The target was a peptidyl-prolyl cis-trans isomerase.

Target sequence: MAGESGATLALGAALIAGAAALAQGPADGPPDRSQDMAWVSAQQTALAARASQPGWRQLDGGVLIRRTAGDGSGARPRVEDVVTVHYTGSFVDGGVFDSSEGGEPATFPLARLIPAWKTAIPQMGVGDTIEIATPATAAYGMKGKGPIPGGATLLFTVRLIDIGERPD

Starting binder sequence: EEEEEEYYDFSETFEELEEEVREIFERVKDEFGATEEDYEELVERLRRQIIRAYMMGLRPPKREFLRFLEYLVRKILREIEEARQ

A model of the two together, with the target as the first chain:
Amino acid sequence: MAGESGATLALGAALIAGAAALAQGPADGPPDRSQDMAWVSAQQTALAARASQPGWRQLDGGVLIRRTAGDGSGARPRVEDVVTVHYTGSFVDGGVFDSSEGGEPATFPLARLIPAWKTAIPQMGVGDTIEIATPATAAYGMKGKGPIPGGATLLFTVRLIDIGERPD
Amino acid sequence: EEEEEEYYDFSETFEELEEEVREIFERVKDEFGATEEDYEELVERLRRQIIRAYMMGLRPPKREFLRFLEYLVRKILREIEEARQ
């Protein structure tokens, strides 16, 4: 086994396997929670509860945000920028479906991300932390994706670390 | 509204994606003093970044994806270089 050649093979296999796993989701697609009425109700309740709390404000698409750290004075990304963040995404029941915490920050071309992030992240200055609560229609819709059921309200905490220029 | 003409399909052959990453690295590595050991770290970090981006909605046209890929390669190699300082 060649050491440096092994790294090349690992990259390609990891990229393909990771993308295929995410594209497929669970064996039968995203979970279907639409017949669990308590779950369906909880998705709407999570949004309504936050909309009535101090510090939360509504953006286009029903996306709710609240700044929890920073003062908004840092540079603000535009939707066409690349952004580097630490984030945690969770379901309304507290289960975490994705996080960059505990490792390196994540870098994204913002314009290609879910609508909730395209709407919310330009409201941040570098150094800020926000919470996002988003309806499914600004996230993964009624179809869902991977472990995320269709119709899910999603919660994010996002810390904006840096802004890069659009790649071209 | 028409969609982009061609999208990068992560189920494309393993060899094409691997070739693109290697080609970018070979083109830019001297700018960062990057070694084959650095290539191994690049690969691991790039995999994580791309998987996260896909989860967060990334599905760009192929040309745009390749430009973002080069952006990531350069960013990671600079970080590796700076960590040596």

All structures and effects on binding were computed, and none was measured.

The starting binder served as the initial reference, and the first variant was R45→H + Y71→T. Binder R45 had formed a salt bridge with target E104, and binder Y71 had rested against target V82 and P167. The variant was a much poorer predicted binder. It could not be placed reliably on the target, so the loss could not be traced to particular contacts.

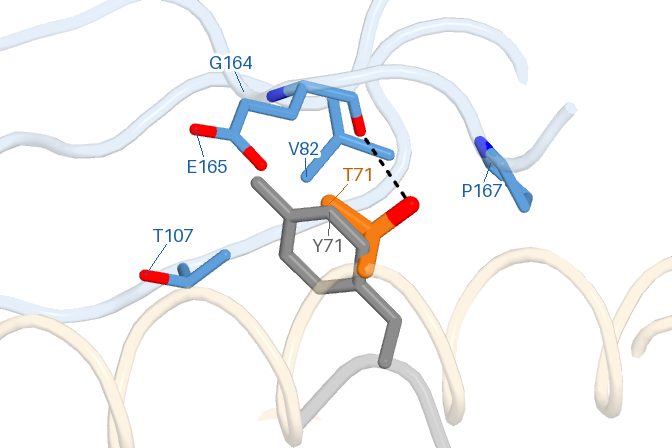
Y71→T near target V82, T107 and P167, with the old side chain in gray, the new one in orange and target residues in blue. The close-ups each come from a single predicted structure, whose polar contacts are dashed; the discussion ignores those that don't recur across predictions.

R45→Q + R52→M + Y71→F revisited both positions and added binder R52, which had lain against target Y87, S100 and F108 and hydrogen-bonded to the E104 backbone. By the model, binding became far less likely. The new residues kept similar neighbors, but the salt bridge and hydrogen bond to target E104 disappeared. Nonpolar contact apparently could not replace these polar interactions.

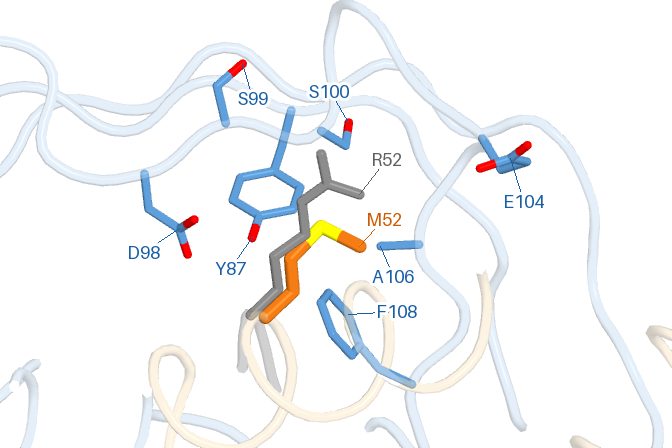
R52→M with target Y87, S100, E104, A106 and F108.

In A53→L + L58→N, the alanine, in binder helix 2, had touched target F108, and the leucine, in the following loop, had touched target P109 and R112. This variant was a better predicted binder and became the reference. Binder L53 reached both F108 and P109 of the target, while N58 made a backbone-to-backbone hydrogen bond with target R112. Binder R52 and G57 gained hydrogen bonds to target P105 and K145, respectively. Fuller nonpolar packing and a better-seated loop may both have helped.

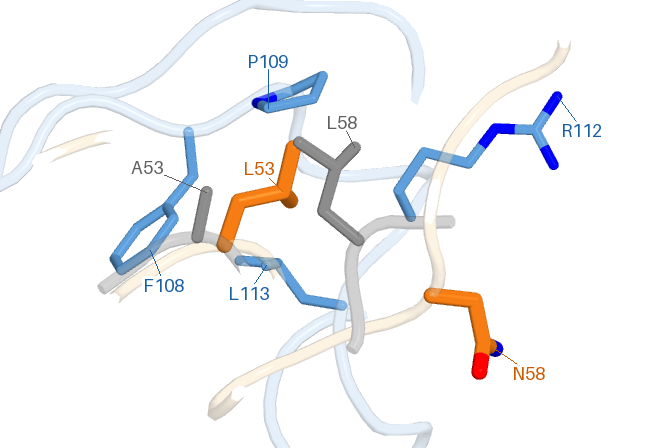
A53→L + L58→N with target F108, P109, R112 and L113.

Q49→R + I51→S + M55→Y lay within helix 2. Binder Q49 had hydrogen-bonded to the backbone of target P105 and T107, I51 had touched target G18 and L22, and M55 had contacted target L22, Y140 and I148. The combination was much less likely to bind, by the model. The binder moved, R49 formed a salt bridge with target E104, S51 lost contact, and Y55 reached target F97, D98 and P147. These additions probably did not offset the loss of hydrogen bonds from binder positions 49 and 52 to the target backbone at E104, P105 and T107.

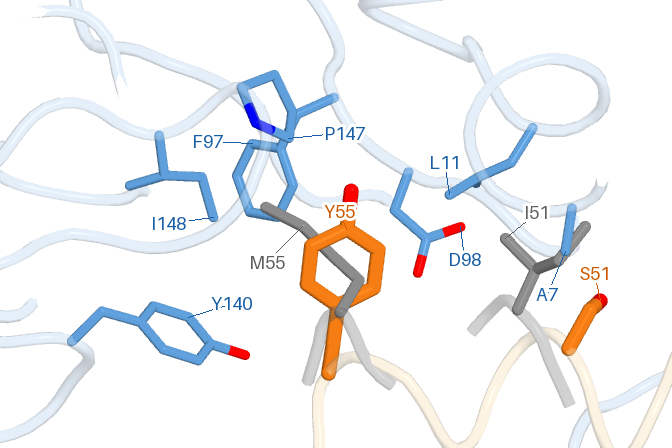
M55→Y + I51→S with target residues including F97, D98, Y140, P147 and I148.

P60→A + L72→E replaced a loop proline beside target R112 and a helix 3 leucine against target T107. A far poorer predicted binder resulted. Both new residues kept those partners, but the binder was displaced and its L53 and P61 lost contact with target F108 and R112, respectively. A charge in place of leucine may have been costly, although the contacts did not settle the cause.

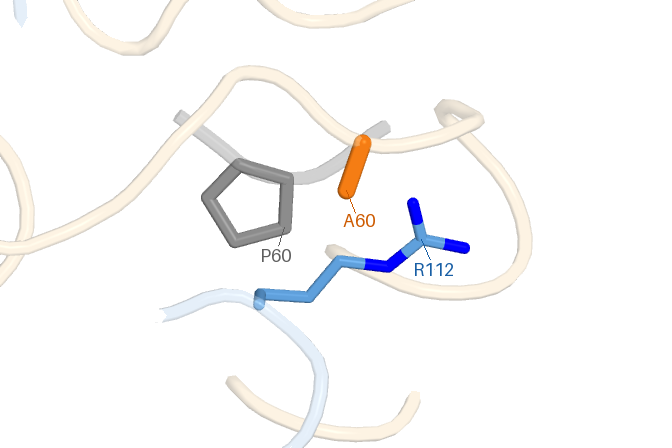
P60→A beside target R112.

The next variant was Q49→W + N58→D + F68→Y. Binder Q49 and N58 had made the hydrogen bonds described above, and F68, in helix 3, had covered target V82, T107, F108 and P109. The model rated it far less likely to bind. W49 kept the bond to target T107 but not P105, D58 kept its backbone bond, and Y68 retained only target V82 and P109. Binder R52 also lost its bonds to target E104 and P105, suggesting that the bulky tryptophan might have disturbed its neighbor.

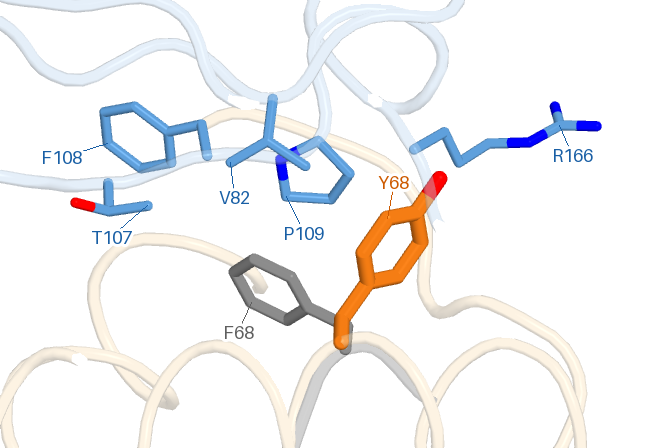
F68→Y with target V82, T107, F108 and P109.

E6→F + R59→Q changed two loop residues that had made no lasting contact with the target. The variant was about as likely to bind as the reference, by the model, and was not adopted. F6 stayed clear of the target and Q59 only grazed target R112, consistent with both positions being peripheral.

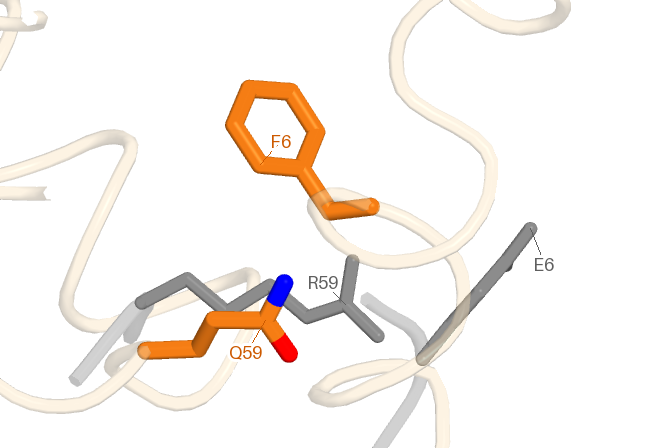
R59→Q + E6→F, with no target residue close enough to be drawn.

In F10→Y + M55→L + Y71→K, binder F10 had touched target A19, M55 had contacted target L22, Y140 and I148, and Y71 had lain over target V82, G164 and P167. This was a poorer predicted binder. It sat differently, with Y10 out of contact and K71 only brushing target V82 and E165. L55 kept its backbone bond to target Y140 but traded L22 and I148 for D98. Weaker nonpolar packing at several sites was a plausible cause.

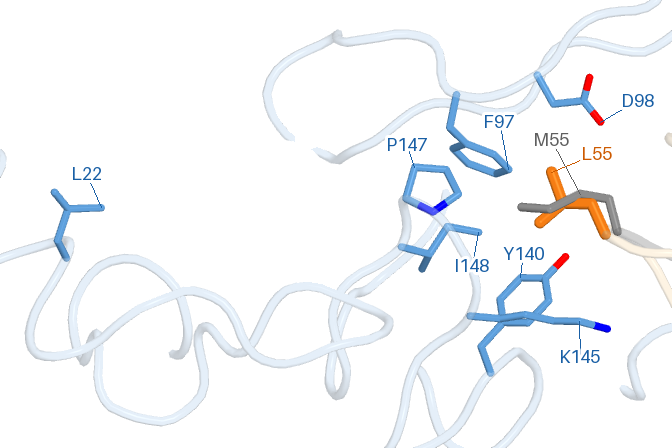
M55→L with target residues including L22, D98, Y140 and I148.

E40→L + R52→G + M56→K combined a position away from the interface with two inside it. Binder R52 had hydrogen-bonded to the backbone of target E104 and P105, and M56 had nestled among target Y87, F108, I114, W117 and F156. Binding was far less likely in the model. The binder shifted, L40 made no contact, and G52 retained only a glancing contact with target F108. K56 gained a hydrogen bond to target Y87 and a salt bridge with D98 but no longer packed against I114 or F156. Removing the arginine and burying a charge among aromatic rings were probably both unfavorable.

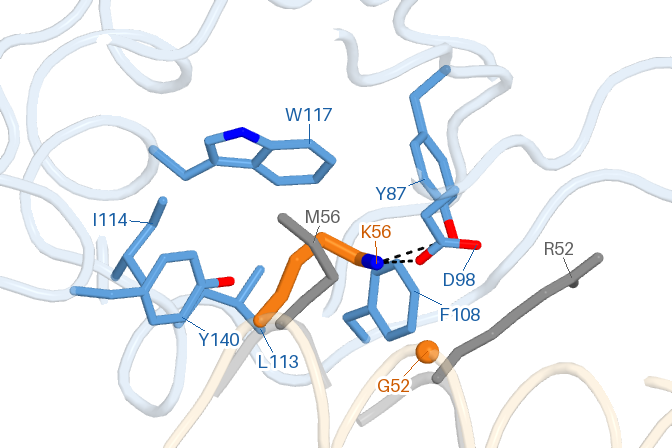
M56→K + R52→G with target residues including Y87, D98, F108, I114 and W117.

T13→D + Q49→P altered a loop threonine with no persistent target contact and the glutamine bonded to target P105 and T107. The pair gave a much poorer predicted binder. D13 stayed unengaged, P49 scarcely reached target T107, and binder R52 again lost its bonds to target E104 and P105. Proline cannot donate hydrogen bonds and tends to distort helices, which could explain both local losses.

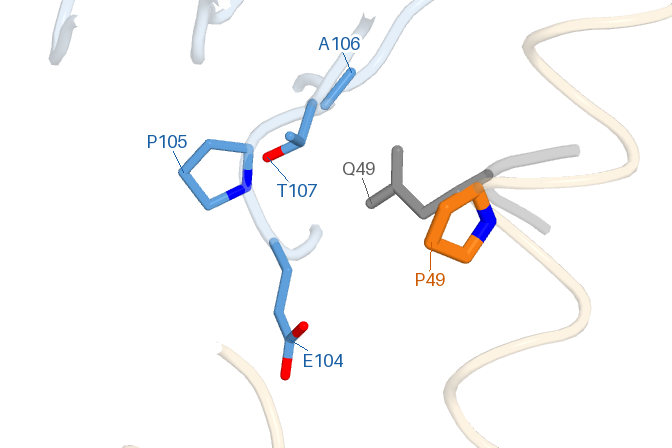
Q49→P with target E104, P105, A106 and T107.

E3→M + E19→P + P60→M replaced two glutamates that had not engaged the target and the proline beside target R112. By the model, this variant was more likely to bind, and it became the new reference. M3 and P19 remained off the interface, and M60 lay against target R112. The binder repositioned, and its L53 and P61 drew away from target F108 and R112, respectively. The contacts did not explain the gain, and no single edit could be credited.

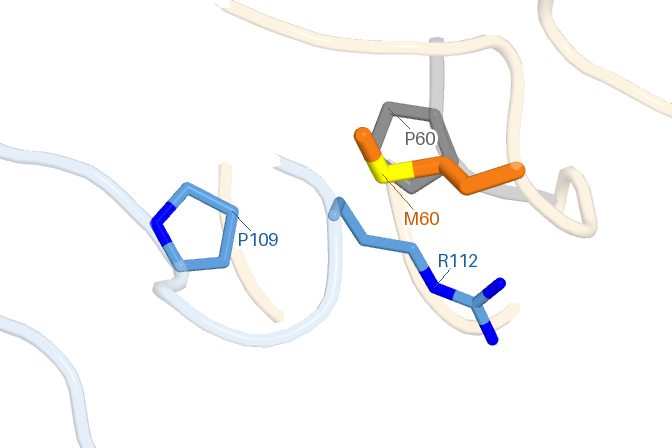
P60→M with target P109 and R112.

In E6→F + R59→Q + P61→G, binder E6 had been clear of the target, while R59 and P61 had just skimmed target R112. The variant was a poorer predicted binder. F6 and G61 made no contact and Q59 still skimmed R112, although binder E64 gained a salt bridge with target R166. Because the first two edits had been neutral on the previous reference, the glycine was the likeliest cause, perhaps by loosening the loop.

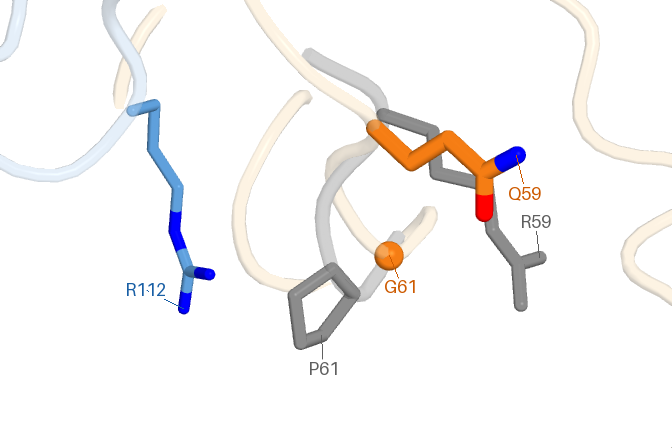
R59→Q + P61→G near target R112.

R45→F + M56→E + P61→W replaced the salt-bridge partner of target E104, the methionine in the target's aromatic pocket, and the proline near target R112. The model found binding far less likely and gave no dependable arrangement of the complex. A carboxylate in a largely nonpolar pocket near target D98 was a plausible liability, but the edits could not be separated.

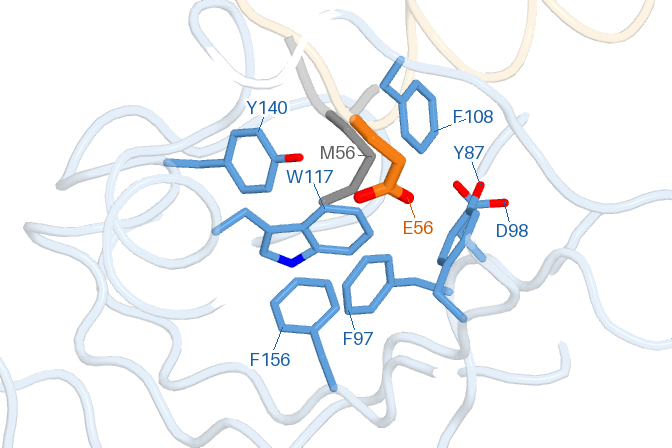
M56→E with target residues including Y87, D98, F108, W117 and F156.

In I51→R + L53→A, binder I51 had touched target L22, and L53 had touched target P109. The result was a poorer predicted binder. R51 kept its L22 contact and added a salt bridge with target D98, but A53 only brushed target F108, and binder R52 lost its bond to target P105. That bond had first appeared in the variant that introduced L53, suggesting that leucine helped seat the helix.

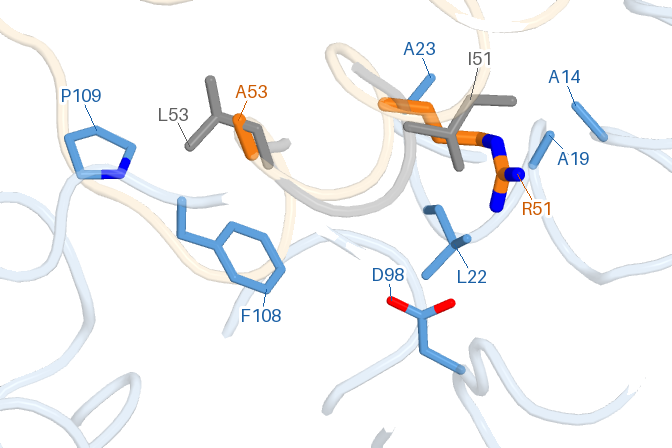
I51→R + L53→A with target residues including L22, D98, F108 and P109.

E12→Y + N58→D + F68→L changed a residue outside the interface, the asparagine whose backbone bonded to target R112, and the phenylalanine spanning target V82 and T107 to P109. This variant was less likely to bind, by the model. Y12 made no contact and D58 kept the backbone bond, but L68 reached only target P109. The binder shifted, and its R52 lost target P105 and A106. Leucine probably covered too little of this surface, though a cost from D58 was not excluded.

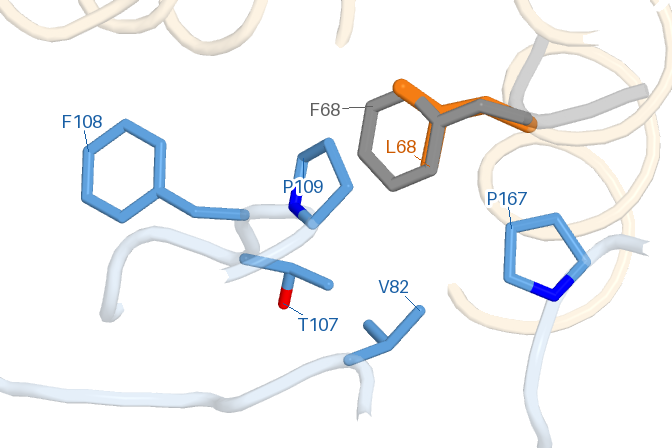
F68→L with target V82, T107, F108, P109 and P167.

R47→A + L53→N replaced an arginine in marginal contact with target L22 and the leucine against target P109. Relative to the reference, it was a far poorer predicted binder. A47 grazed target L15, while N53 touched target F108 and hydrogen-bonded to the T107 backbone. The binder moved, and its Y54 and M56 lost their backbone bonds to target K145 and I114, respectively. A polar residue at position 53 may have pulled the end of the helix out of place.

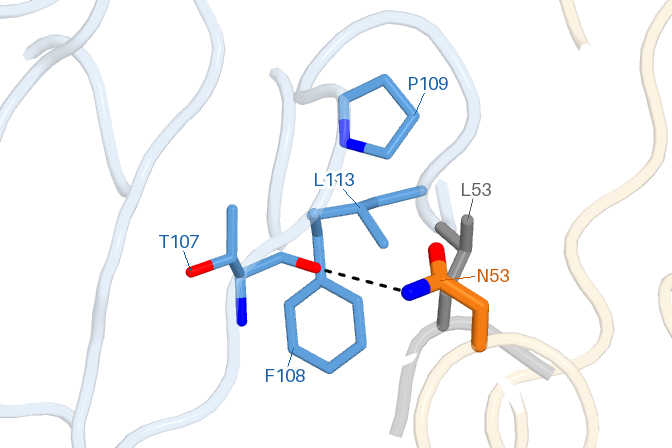
L53→N with target T107, F108, P109 and L113.

The best design carried E3→M + E19→P + A53→L + L58→N + P60→M. It was a far better predicted binder than the starting design, with a confidently modelled interface.

Final binder sequence: EEMEEEYYDFSETFEELEPEVREIFERVKDEFGATEEDYEELVERLRRQIIRLYMMGNRMPKREFLRFLEYLVRKILREIEEARQ

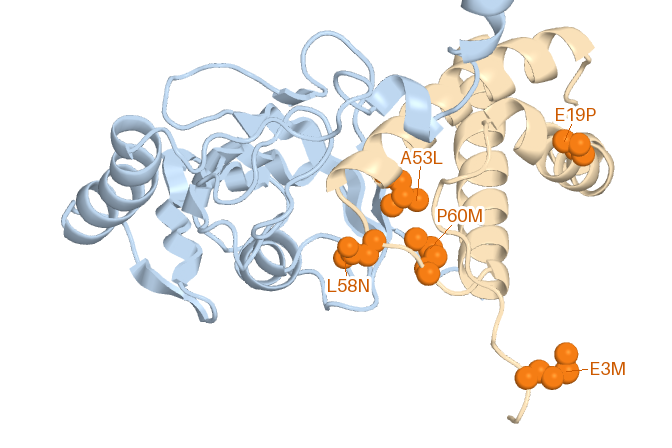
The final complex, with the target in pale blue, the binder in pale orange and side chains that differ from the start as orange spheres.

The predictions favored an interface centered on binder helix 2, although edits were always combined and individual preferences remained inferences. Binder R45 and R48 supplied positive charge opposite target E104, while Q49 and R52 donated hydrogen bonds to the target backbone between E104 and T107. Position 53 appeared to need a sizeable nonpolar side chain against target P109, and position 56 an uncharged, hydrophobic one such as methionine in the pocket of target Y87, F108, I114, W117 and F156. The binder backbone from Y54 to N58 bonded to target K145, Y140, I114 and R112, and the loop appeared to benefit from keeping P61. In helix 3, aromatic F68 and Y71 and nonpolar L72 covered the target surface around V82, T107 to P109, and P167.

The predictions disfavored variants that put a charge at binder position 56 or 72, replaced R45, Q49 or R52, made position 53 small or polar, or reduced the coverage given by F68. New salt bridges did not rescue variants that had lost nonpolar packing or hydrogen bonds to the target backbone.